The target is a bacterial antitoxin.

Target sequence: MTTLNVTEARANLYKLIDDTTVNHEPVVITGKRGNAVLLAEDDWNAINETLHLLSVPGMRESIVEGMQESIDSAATELNW

Starting minibinder: SNPAIELYLGFRRILKELGMSMMDIVKLVLVIAKKYAPDGPPTEEQKEHLRSLGRVMFRAAGIDPEEGLKALEEEAAKQ

Here is the predicted structure of the unmutated complex.
């Protein structure tokens, strides 16, 4: 995760917005009063939606099991 | 740290490393759907949860969620 202080972030703000949008990598901005995180809006929305999914009974377990099964199926096909 | 962040970033890493296409992700969501709603057609509430999952996975892979959801609905209708 990239870290910049406020002065550096201000000087590079347009580039940081472009970079987070393209690379989807959060930026930590450090300051005297605290730190902030710069995120692409799409990533913010995706994180919030993922949080909701974790509250749904059975969903996390189904994701884990389904991902494991699909990986195994792909490996089996490759080994035929 | 935040479990949602870890899950989403994990999806992003895995989906990009595997180079999964839109249809690969559709098939994965349908596999997950069978485990999530094993006893028959999912309820409308369960379908919305599965659409939400699809949106998250398509976004993580850099695929337009609306195009991905359309493909998911079409493939699910064949089941």
């Amino acid at each position: 995760m990239t870290t910049l202080n406020v002065t550096e972030a201000r000087a590079n703000l347009y580039k940081l917005i472009d970079d987070t949008t393209v690379n989807h990598e959060p930026v930590v901005i450090t300051g005297k009063r605290g730190n902030a995180v710069l995120l692409a809006e799409d990533d913010w929305n995706a994180i919030n939606e993922t949080l909701h999914l974790l509250s749904v009974p059975g969903m996390r377990e189904s994701i884990v099991e389904g991902m494991q099964e699909s990986i195994d199926s792909a490996a089996t096909e490759l080994n035929w | 740290s935040n479990p949602a962040i870890e899950l989403y970033l994990g999806f992003r890493r895995i989906l990009k490393e595997l180079g999964m296409s839109m249809m690969d992700i559709v098939k994965l969501v349908l596999v997950i759907a069978k485990k999530y709603a094993p006893d028959g057609p999912p309820t409308e509430e369960q379908k919305e949860h599965l659409r939400s999952l699809g949106r998250v996975m398509f976004r993580a892979a850099g695929i337009d969620p609306e195009e991905g959801l359309k493909a998911l609905e079409e493939e699910a209708a064949k089941q």

Every structure and outcome below reflects a prediction model's view of the interface, not a laboratory measurement.

The first variant, K35R + Y36F, leaves predicted binding about level with the starting design, which remains the reference, the best design so far. Binder R35 keeps the salt bridge to target E69 and adds one to E65, but no longer touches G66. Binder F36 lies against target V56 and M59 as the tyrosine does, and also reaches G58. Preserving the charge and the ring appears sufficient here.

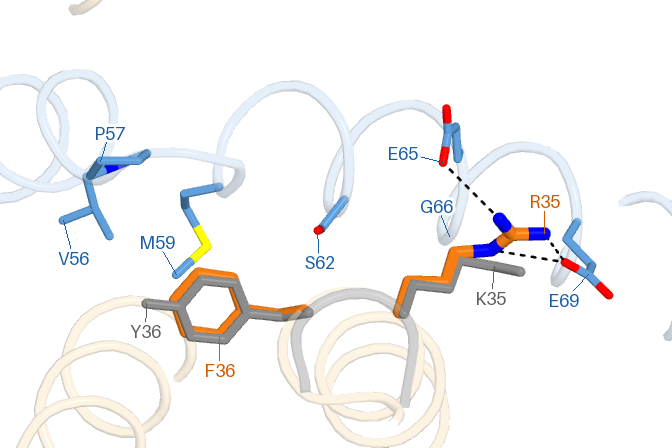
K35R + Y36F near target V56, M59, E65 and E69, with old side chains in gray, new ones in orange and target residues in blue. Here and below, any dashes link polar atoms that lie close in one sampled model; the description keeps to bonds found in a majority of the models.

I14F + H49N is expected to leave affinity much the same and is not kept. Either side chain at binder position 14 rests on target M67. Binder N49 retains the histidine's contact with target V56 and adds a hydrogen bond to H52, while binder L50 and A76 meet target W80. These extra contacts bring no net advantage.

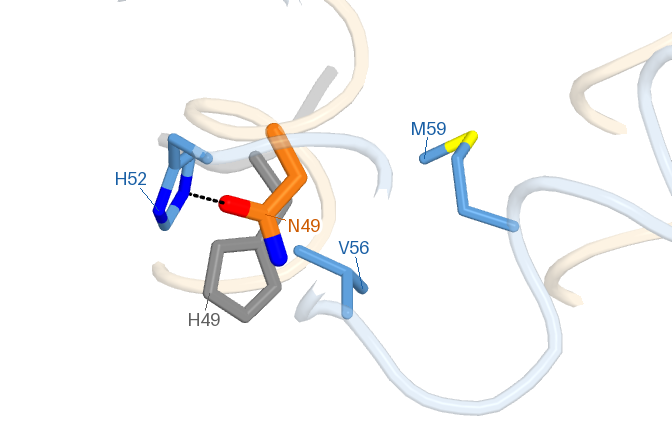
H49N beside target H52, V56 and M59.

I32Y + K35R is predicted to impair binding severely and is dropped. The model cannot place this variant reliably, so its contacts are unknown. In the reference, binder I32 fits against S62, I63 and G66 of a target helix. Since K35R is tolerated in the first variant, the likelier cause is a tyrosine too bulky for that spot.

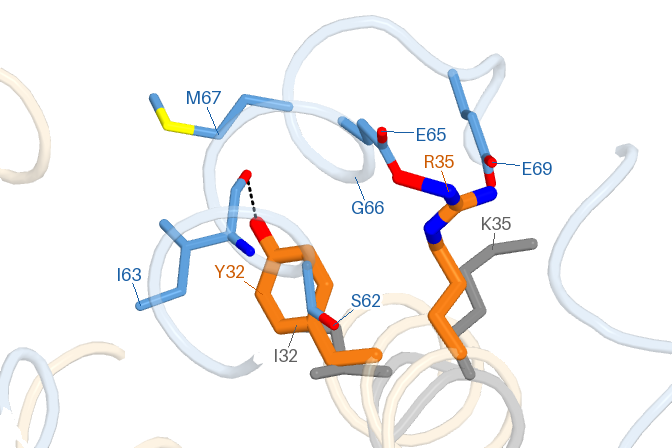
I32Y + K35R with target S62, I63, G66 and E69.

R12H + K35V is far less likely to bind, by the model, and is also set aside. No dependable bound arrangement emerges. The mutations remove the arginine that leans on target H24 and the lysine that pairs with target E69. Losing these long, positive side chains plausibly matters, though their effects cannot be separated.

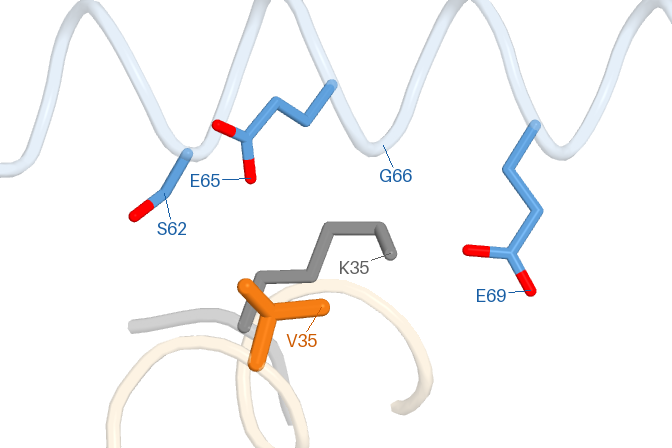
K35V, overlaid on the reference pose, near target S62, E65, G66 and E69.

L28S + S52Y is expected to reduce affinity, so the reference stands. Binder S28 exchanges the leucine's packing on target M67 for a hydrogen bond to S70, while binder I32 and M57 now touch that methionine. Binder Y52 replaces the serine's hydrogen bond to target E49 with one to its backbone, and spreads onto target H52 and L53. The lost leucine packing may outweigh these additions, but either mutation could be responsible.

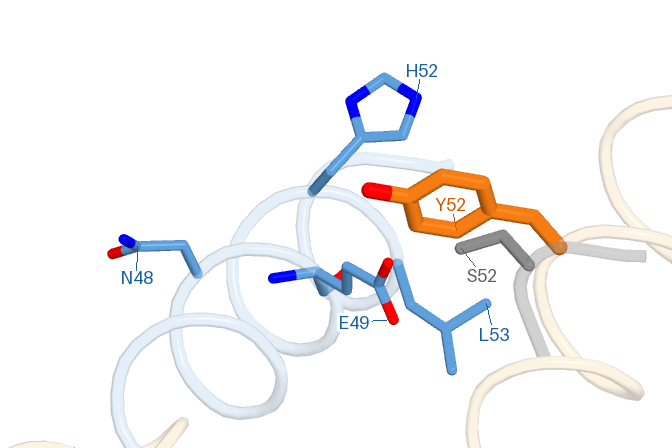
S52Y beside target E49, H52 and L53.

L7M + G62D is predicted to improve binding and becomes the reference. Binder M7 covers target T50 and L54, just as the leucine does. In a binder loop, D62 grazes target H24, where the glycine has no lasting contact. The flexible methionine may fit more comfortably, or the aspartate may offer the histidine a polar partner; the contacts do not settle which.

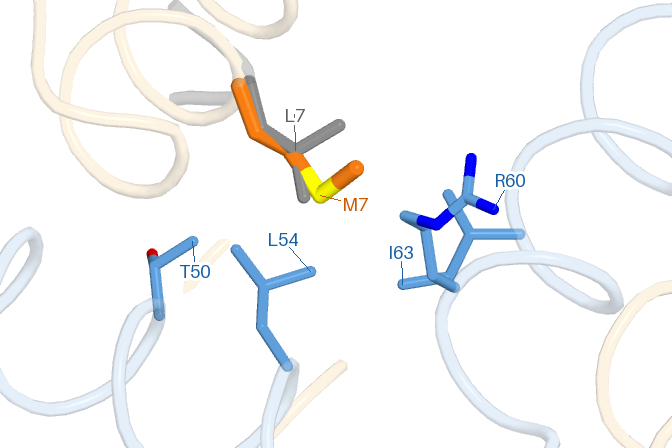
L7M among target T50, L54, R60 and I63.

A4E + H49W is inferior to this new reference by the score and is discarded. Binder A4 sits against target T50 and L51, whereas E4 keeps only L51, suggesting that a long, charged side chain suits the patch poorly. Binder W49 extends from target V56 onto H52 and L53, and its bulk could also be a burden. Elsewhere the binder gains contact with target I71 and N79, while its K35 leaves target G66.

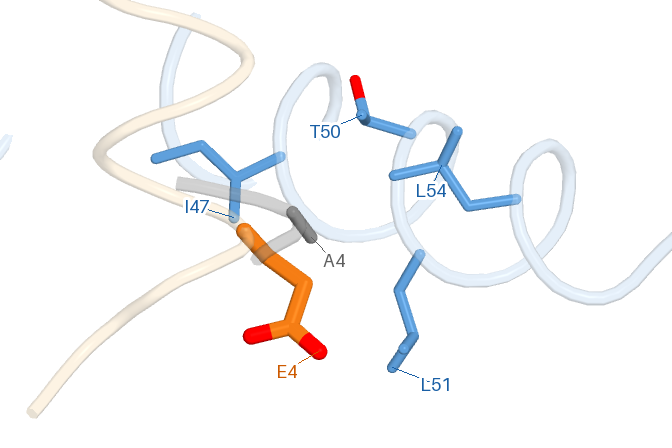
A4E near target I47, T50, L51 and L54.

S52H + V56H is predicted to diminish binding sharply and is not retained. In the reference, binder S52 hydrogen-bonds to target E49 and touches target L53, while binder V56 packs against the same glutamate. The variant has no trustworthy pose, but two rings a helical turn apart may crowd a surface that accommodates smaller side chains.

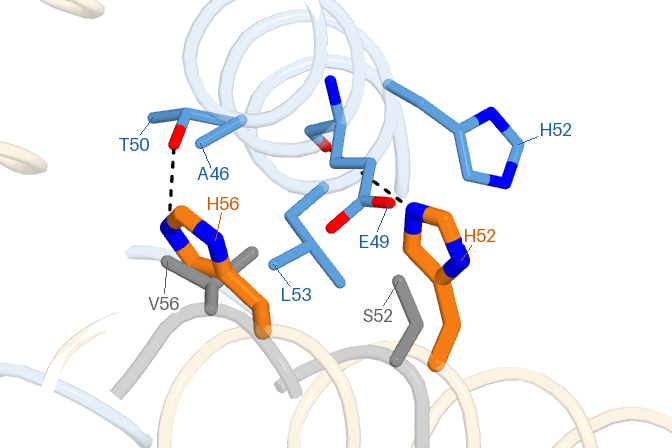
S52H + V56H facing target E49, T50, H52 and L53.

L30R makes little difference to predicted binding and is not adopted. The leucine touches target W80, the arginine finds no stable partner, and binder R59 picks up target A46. This particular contact with the target's tail seems dispensable.

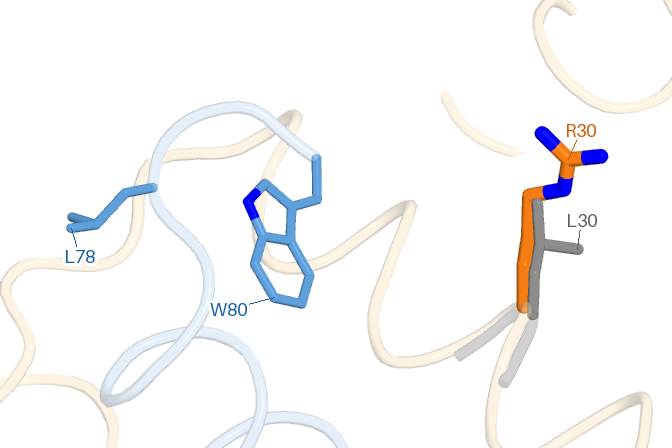
L30R near target L78 and W80.

K27Y is likewise neutral by the score, leaving the reference in place. Neither lysine nor tyrosine holds a steady contact with the target here, which fits the lack of effect.

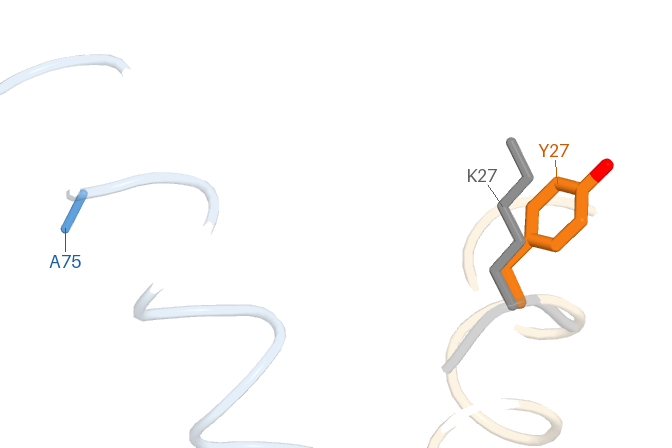
K27Y with target A75.

With V31K, expected affinity is essentially unchanged, and the valine stays. The lysine packs against target E69 instead of G66, without forming a salt bridge. Binder I32 also loses target G66, while binder I14 and R59 gain target I71 and A46, respectively. The exchanges may simply balance.

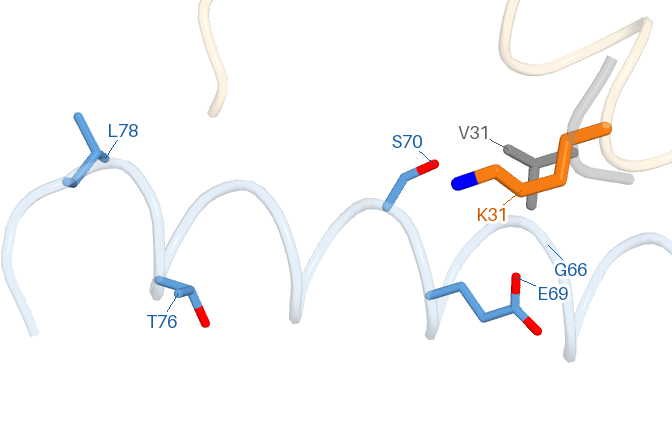
V31K near target G66, E69 and S70.

L9F is expected to enhance affinity and is carried into the reference. Binder L9 has no persistent target contact, but F9 reaches target P26, in a loop, and I47, in a helix. This mutation comes alone, so the gain belongs to it, probably because the larger ring covers nonpolar surface that leucine misses.

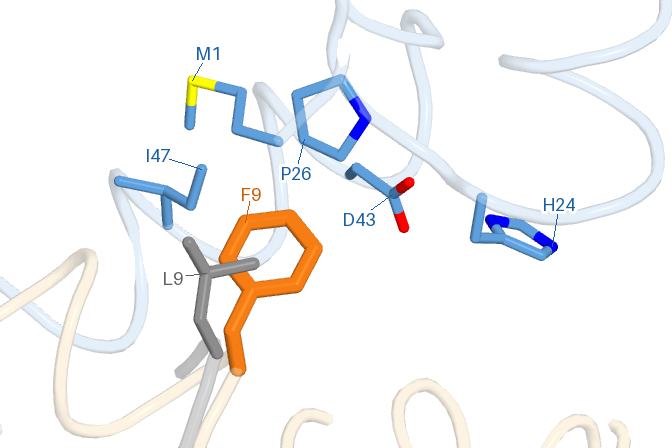
L9F with target H24, P26, D43 and I47.

I5A + L50I is predicted to boost binding further, and both mutations are kept. Binder A5 still touches target I47 despite its smaller size, and binder I50 engages target W80, which the leucine does not steadily do. Binder D24, K27 and L28 also settle against target I71, as binder V31 leaves target G66. A subtle reseating of the helices could explain the gain, with neither mutation individually credited.

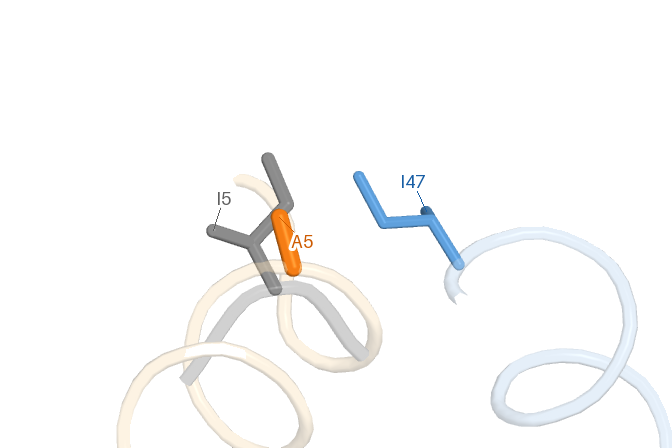
I5A beside target I47.

F9W + H49E is about as likely to bind as the updated reference, by the model, and is not taken forward. Binder W9 keeps the phenylalanine's contacts with target P26, D43 and I47 and adds H24. The new glutamate preserves the histidine's contact with target V56 and hydrogen-bonds to target H52. Possibly offsetting this, binder S52 slips off target L53, and binder Q79 loses its hydrogen bond to target T76.

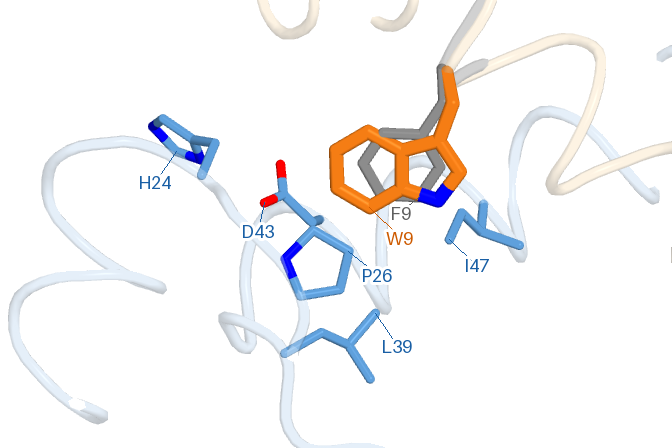
F9W among target H24, P26, D43 and I47.

L28V + R55E is predicted to impair binding and is rejected. Binder L28 spans target M67 and I71, while the shorter valine touches only S70. Binder R55 forms a salt bridge with target E49, which a glutamate cannot make and may turn into repulsion. Other binder contacts with target I71 and L78 disappear, although binder V31 and I32 gain target G66 and M67, respectively. Both mutations are plausible causes.

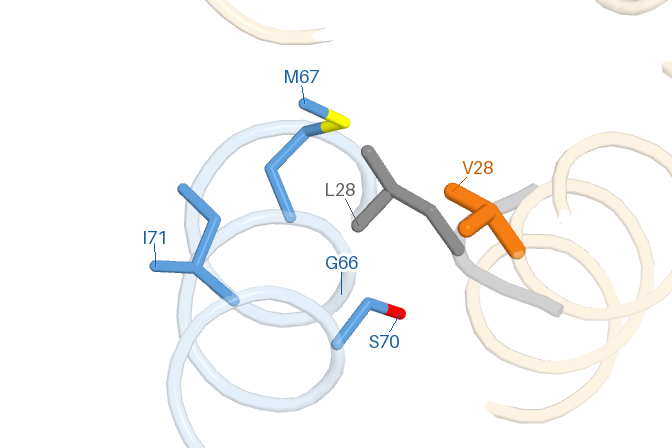
L28V near target M67, S70 and I71.

R12Y + E73Y is expected to reduce affinity, and the reference holds. Binder Y12 stays on target H24 and adds a hydrogen bond to the backbone of N23, while binder F9 and D62 also pack against that histidine. However, binder Y73 gives up the glutamate's contact with target W80, and binder D24, K27 and L28 all leave target I71. The losses toward the target's C-terminus may outweigh the gains.

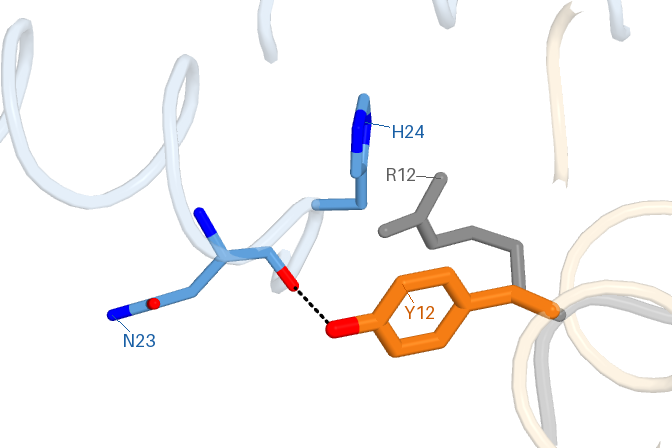
R12Y beside target N23 and H24.

The best design overall carries I5A + L7M + L9F + L50I + G62D. It is far superior to the start by the score, and its interface is modelled with confidence.

Final sequence: SNPAAEMYFGFRRILKELGMSMMDIVKLVLVIAKKYAPDGPPTEEQKEHIRSLGRVMFRAADIDPEEGLKALEEEAAKQ

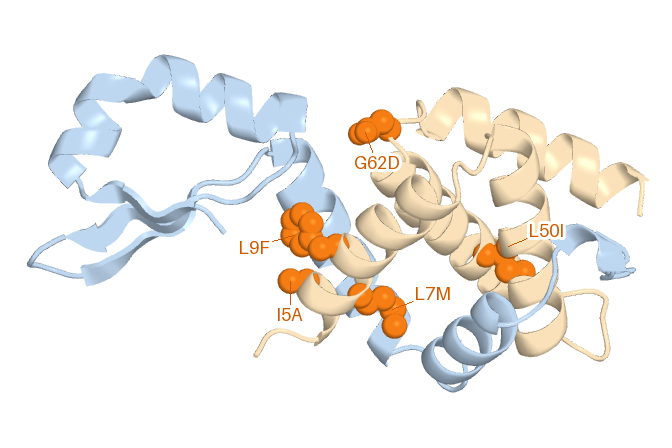
The final complex, with the target in pale blue, the binder in pale orange and side chains that differ from the start as orange spheres.

The predictions favor a binder that lays nonpolar side chains along the target's helices. On the binder's first helix, that means small A4 and A5 against target I47, T50 and L51, M7 against target L54, and F11 against target I63 and M67. Binder Y8 hydrogen-bonds to target D43, and an aromatic ring at position 9, the best-isolated gain, bridges target P26 and I47. On the second helix, the favored residues are L28 against target M67 and I71, and I32 against target S62, I63 and G66. Binder I50 and E73 help cradle target W80.

Around this core, the predictions favor positive side chains at binder positions 35 and 55, opposite target E69 and E49, and keeping R12 beside target H24. Binder positions 14, 27, 30, 31 and 49 each tolerate some substitution. The changes to avoid, all inferred from paired mutations, are bulky rings at 32, 52 and 56, a long charged residue at 4, a shorter one at 28, and loss of positive charge at 12, 35 or 55.